Designing a nanobody against a sorghum glutaredoxin domain

The surface this nanobody covers is made of two helical stretches, rich in methionine, serine and other uncharged residues, with loops alongside. It belongs to a glutaredoxin domain-containing protein from Sorghum bicolor. All structures here, and all gains, losses and ties, come from computation rather than measurement.

Target sequence: MDRMAKLASERAVVVFTASNCSMGDVVASLLNSLGVNAAVHDLDRDPRGQEMERELASRLGAGAGGRGSPAVPAVFVGGHLVGGTSRVMALHLAGELVPMLKSAGALWL

Starting nanobody: QVQLQESGGGLVQPGGSLRLSCAASGSTDSIEFMGWYRQPPGKQREWVATIAFGVLEIYADSVKGRFAISRDNAKNTVYLQMNDLKPEDTAVYYCNADEGYHESWGQGTQVTVSS

Residues are numbered sequentially along each chain. Mutations are always in the binder, and each variant is compared with the working design, the best so far.

What happens when Tyr59 in CDR2 goes to Thr and Tyr101 in CDR3 to Gln? Predicted affinity rises, and this becomes the working design. Position 59, previously without a steady contact, hydrogen-bonds through its backbone to target Ser29. Gln101 gives up the tyrosine's contact with target Ser69 and only grazes Arg67 and Gly68, while binder Tyr37 gains a hydrogen bond to target Ser22. Either mutation could be responsible.

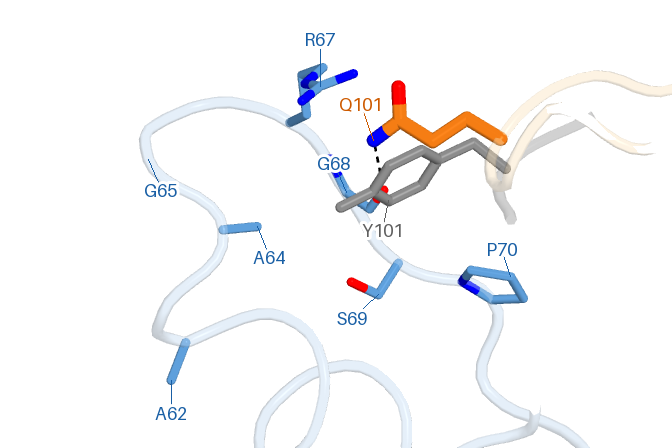
Tyr101 to Gln near target Arg67, Gly68 and Ser69, with the old side chain gray, the new one orange and the target blue. Here and below, any dashes link polar atoms that lie close in one sampled model; the text counts only contacts that most of the models share.

How about Phe33 to Glu in CDR1, with Ala52 to Glu in CDR2? Predicted affinity falls sharply, and no reliable binding pose emerges. Phe33 rests against target Met23, Thr85 and Ser86, and Ala52 against Met89. Burying carboxylates beside these methionines is probably costly.

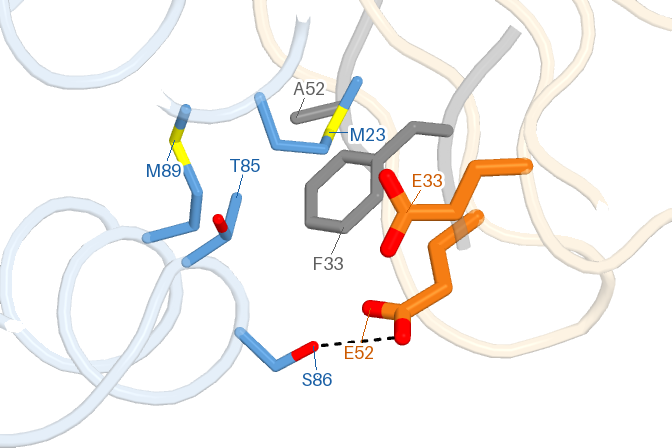
Phe33 to Glu and Ala52 to Glu, with target Met23, Thr85, Ser86 and Met89.

What of Phe33 to Gln, with Ile58 to Leu in CDR2? This is a far poorer predicted binder, with no dependable placement. Ile58 touches target Val26, Ser29 and Met89, and leucine keeps its hydrophobic character. Glutamine replaces a flat ring with a flexible polar chain, making it the likelier cause.

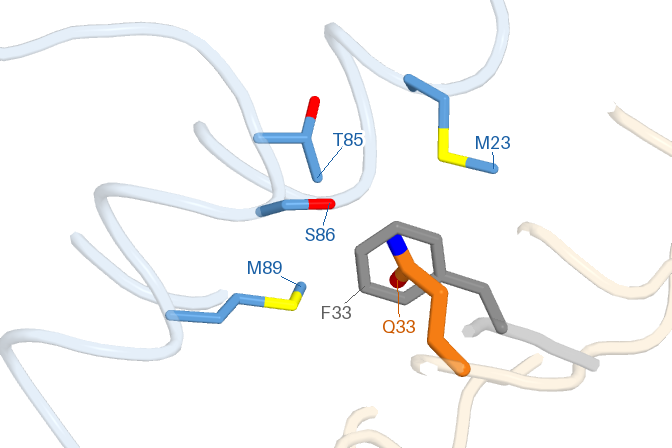
Phe33 to Gln, with target Met23, Thr85, Ser86 and Met89.

And Phe33 to Leu, with Leu56 to Asn in CDR2? The pair is predicted to impair binding severely, leaving the pose uncertain. Leucine is hydrophobic but may not fill the ring's space, and asparagine removes a nonpolar side chain from beside target Met89 and His92.

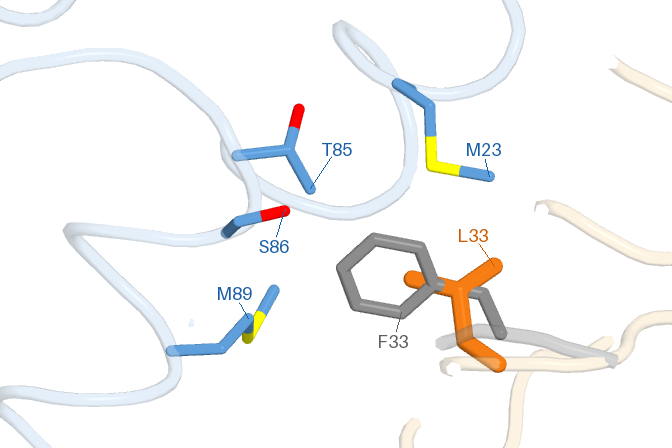
Phe33 to Leu laid onto the earlier pose, with target Met23, Thr85, Ser86 and Met89.

What follows from Asp98 to Gln, Gln101 to Ser and His102 to Asp, all in CDR3? Together they are expected to enhance affinity, and all are kept. Gln98 stays against target Met23, perhaps a better neighbour for an uncharged residue. Ser101 brushes target Gly68 to Pro70, and position 102 still has no steady partner. Binder Glu103 gains a hydrogen bond to target Ser22, Tyr37 switches to that serine's backbone, and Thr59 loses its bond to Ser29.

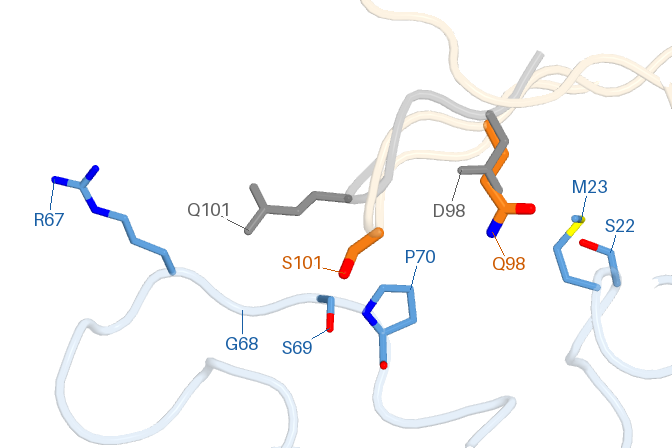
Gln101 to Ser and Asp98 to Gln, with target Ser22, Met23 and Arg67 to Pro70.

Where do Glu32 to Tyr in CDR1 and Phe53 to Ile in CDR2 lead? Predicted affinity falls steeply, with no trustworthy pose. Glu32 hydrogen-bonds to target Ser86, and Phe53 spreads across Ser86, Met89, Ala90 and Leu93. Losing either the bond or the broad ring could explain this.

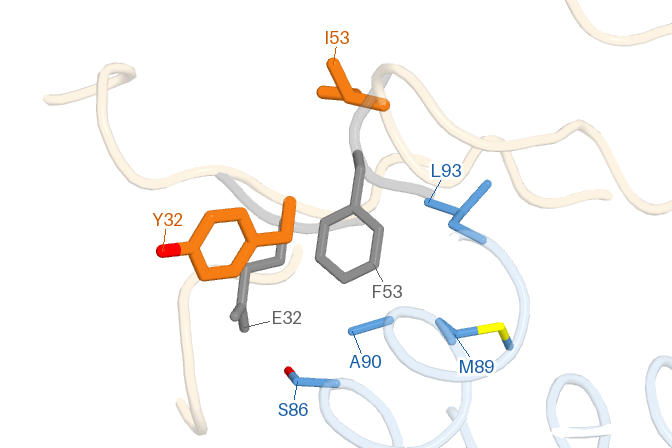
Phe53 to Ile and Glu32 to Tyr laid onto the earlier pose, with target Ser86, Met89, Ala90 and Leu93.

What about Phe33 to Gly, Thr50 to Ile in CDR2, and Phe53 to Leu? These are expected to reduce affinity greatly, and the complex cannot be modelled with confidence. Both rings that meet the target's Thr85 to Leu93 helix are gone, probably leaving gaps. Any effect of enlarging Thr50, beside target Val26, is obscured.

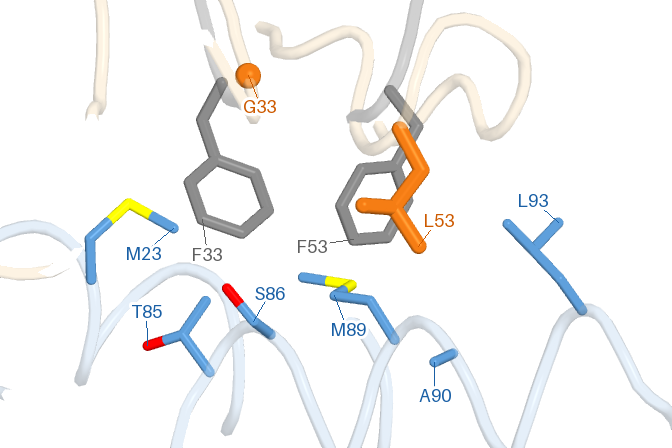
Phe53 to Leu and Phe33 to Gly, with target Met23, Thr85, Ser86, Met89, Ala90 and Leu93.

How do Phe33 to Tyr and Phe53 to Arg fare? They make a much poorer predicted binder, again without a credible pose. Tyrosine keeps the ring but adds a hydroxyl near target Met23, while arginine brings charge to the nonpolar patch around Met89 and Leu93. Either might be a misfit.

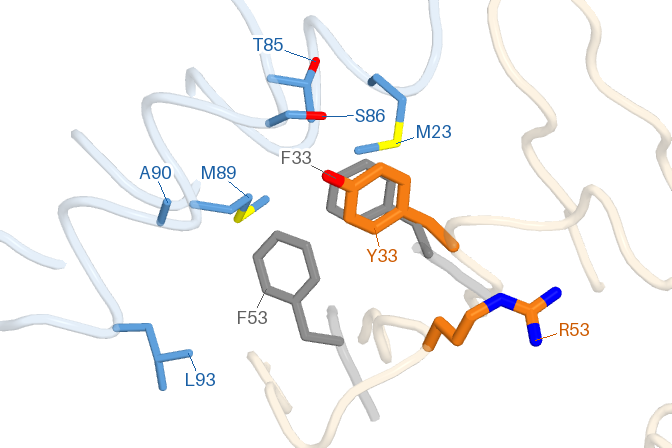
Phe33 to Tyr and Phe53 to Arg, with target Met23, Thr85, Ser86, Met89, Ala90 and Leu93.

What does CDR3 make of Gln98 to Tyr and Ser101 to Leu? Predicted affinity falls. Tyr98 still meets target Met23, Leu101 lies more fully against Ser69 and Pro70, and binder Ile58 reaches target Leu30. The contacts do not explain the decline.

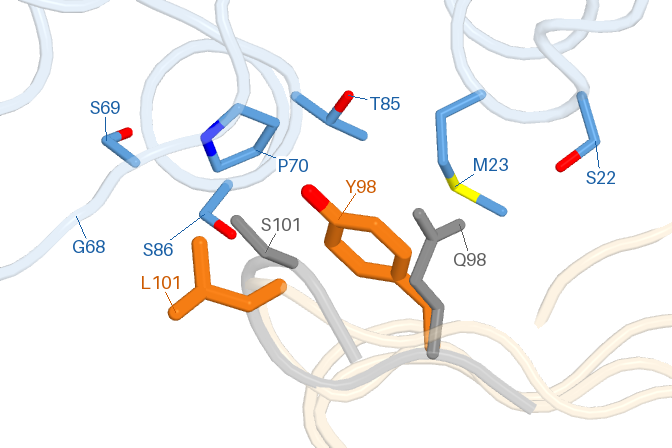
Ser101 to Leu and Gln98 to Tyr, with nearby target residues including Met23, Ser69 and Pro70.

What does Ala52 to Val do alone? It is predicted to improve binding and joins the working design. Alanine only skims target Met89, whereas valine sits against it, probably filling a small hydrophobic gap. The gain comes even though binder Phe33, Leu56 and Asp61 lose contact with target Met89, His92 and Asn32, respectively.

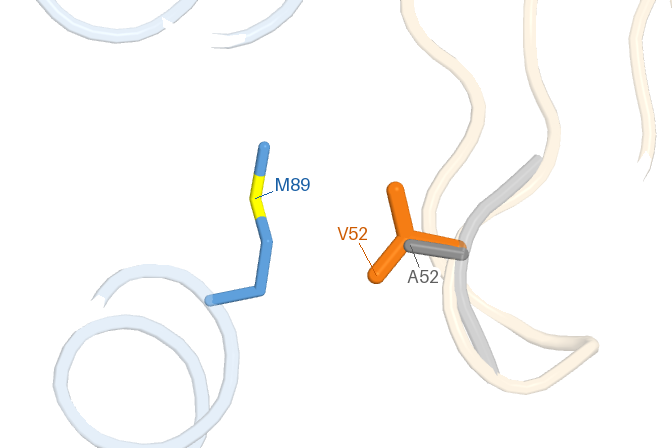
Ala52 to Val beside target Met89.

What about Ser30 to Asp in CDR1, with Thr59 back to Tyr? Predicted affinity is essentially unchanged, and neither is kept. Position 30 has no steady partner before or after, and either residue at 59 merely brushes target Ser29.

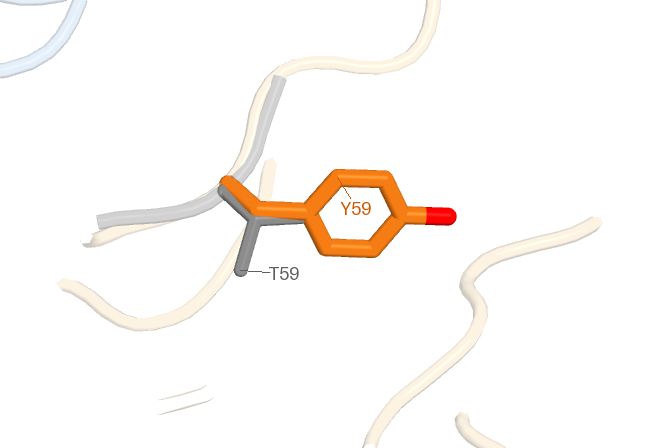
Thr59 to Tyr, with no target residue close enough to draw.

And Leu56 to Ile with Ser101 to Asp? This variant is expected to reduce affinity sharply. Ile56 preserves contact with target Leu93, though binder Phe53 loses it. In the working design Ser101 hydrogen-bonds to the backbone of target Gly68, while Asp101 only grazes Gly68 and Pro70. Losing that grip may outweigh the contacts binder Ile58 and Thr59 gain with target Ser29.

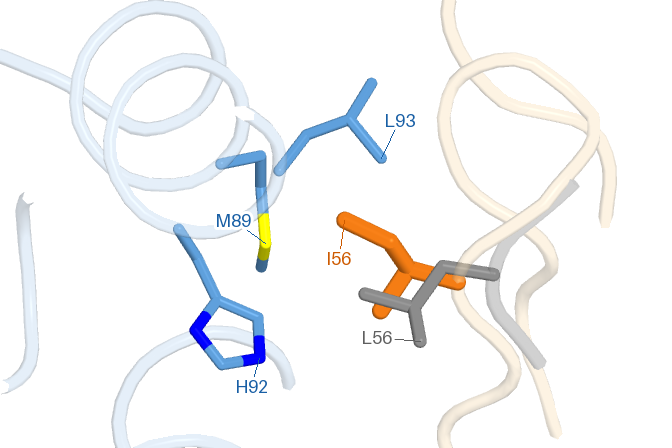
Leu56 to Ile, with target Met89, His92 and Leu93.

What comes of Val52 to Glu and Val55 to Met in CDR2? They are predicted to impair binding. Glu52 leaves target Met89 and hydrogen-bonds to Ser86, while binder Glu32 loses its own bond there, so a nonpolar contact is apparently spent just to swap partners. Met55 also loses valine's faint touch on target Leu93.

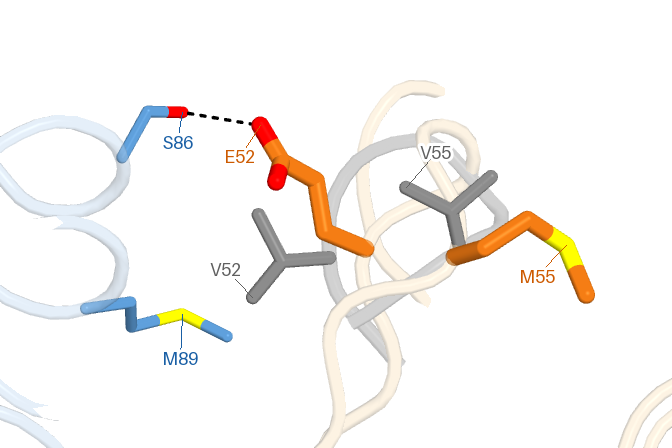
Val52 to Glu and Val55 to Met, the old binder laid onto the new pose, with target Ser86 and Met89.

How does Ser30 to Asp fare with Glu99 to Gln in CDR3? The result is a better predicted binder, and both are carried forward. Neither position had a steady contact, but now Asp30 forms a salt bridge with target Arg67 and Gln99 lies against the same arginine. Binder Phe33 also regains target Met89. Since Asp30 found no partner earlier, Gln99 may help position the arginine, perhaps by removing a competing negative charge.

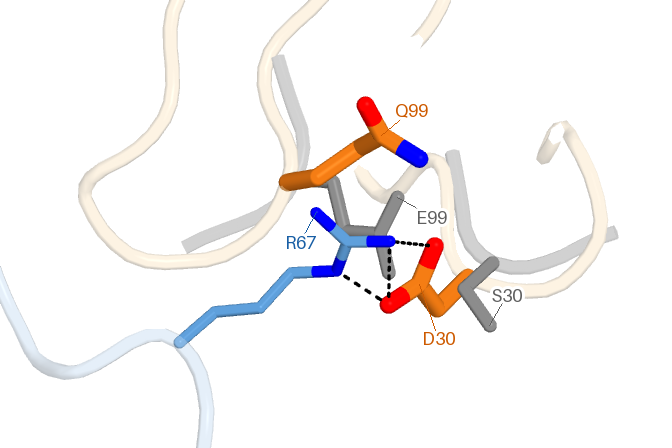
Glu99 to Gln and Ser30 to Asp around target Arg67.

What if Thr59 goes to Ile and Ser101 to Leu? Predicted affinity falls. Position 59 stays at the fringe of target Ser29. Leu101 still covers the target loop and keeps a main-chain bond to Arg67, but loses serine's side-chain bond to the Arg67 backbone and the main-chain bond to Gly68. Binder Phe33 also slips off target Met89. A small hydroxyl side chain seems to suit this loop better.

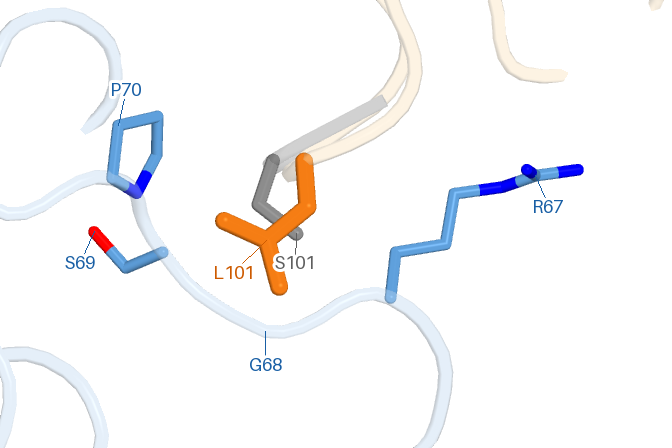
Ser101 to Leu, with target Arg67, Gly68, Ser69 and Pro70.

What does Ile58 to Leu do by itself? Predicted affinity holds level, and Ile58 stays. Both isomers touch target Met89. This tolerance suggests that Gln33 caused the earlier collapse when the two were paired.

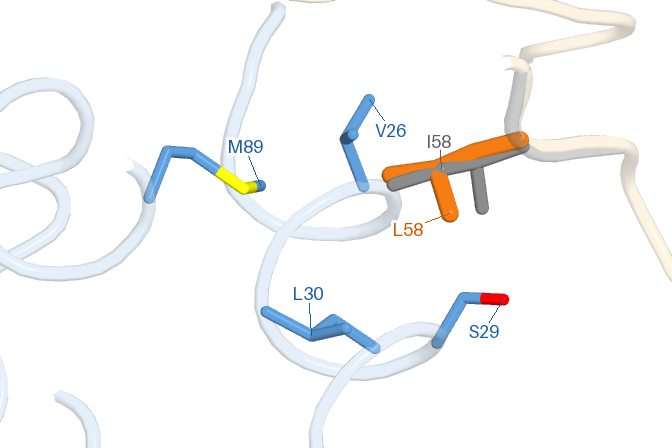
Ile58 to Leu, with target Val26, Ser29, Leu30 and Met89.

The best design overall carries Ser30 to Asp, Ala52 to Val, Tyr59 to Thr, Asp98 to Gln, Glu99 to Gln, Tyr101 to Ser and His102 to Asp. It is a far better predicted binder than the start, with a confidently modelled interface.

Final nanobody: QVQLQESGGGLVQPGGSLRLSCAASGSTDDIEFMGWYRQPPGKQREWVATIVFGVLEITADSVKGRFAISRDNAKNTVYLQMNDLKPEDTAVYYCNAQQGSDESWGQGTQVTVSS

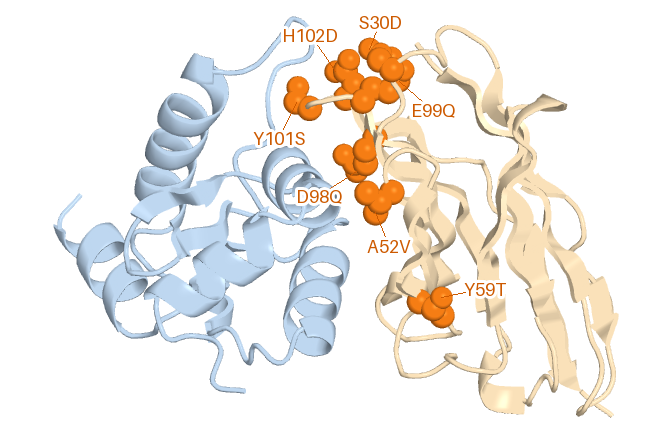
The final complex, target pale blue and binder pale orange, with side chains that differ from the start as orange spheres.

Against this target, the predictions favor a hydrophobic centre. Binder Phe33 and Phe53 cover target Met23 and the helix around Met89, supported by Val52, Leu56 and Ile or Leu at 58. Framework Trp47 covers target Val26, and Gln98 meets Met23.

Around that centre they favor well-placed polar groups: binder Glu32 for target Ser86, Tyr37 and Glu103 for Ser22, and Ser101 for the backbone of Arg67 and Gly68. Binder Asp30 and Asp102 end up in salt bridges with target Arg67, with neutral Gln99 alongside.

The predictions argue against replacing either phenylalanine, putting Glu at 52, or putting Leu or Asp at 101, although each of these was only tried together with other mutations.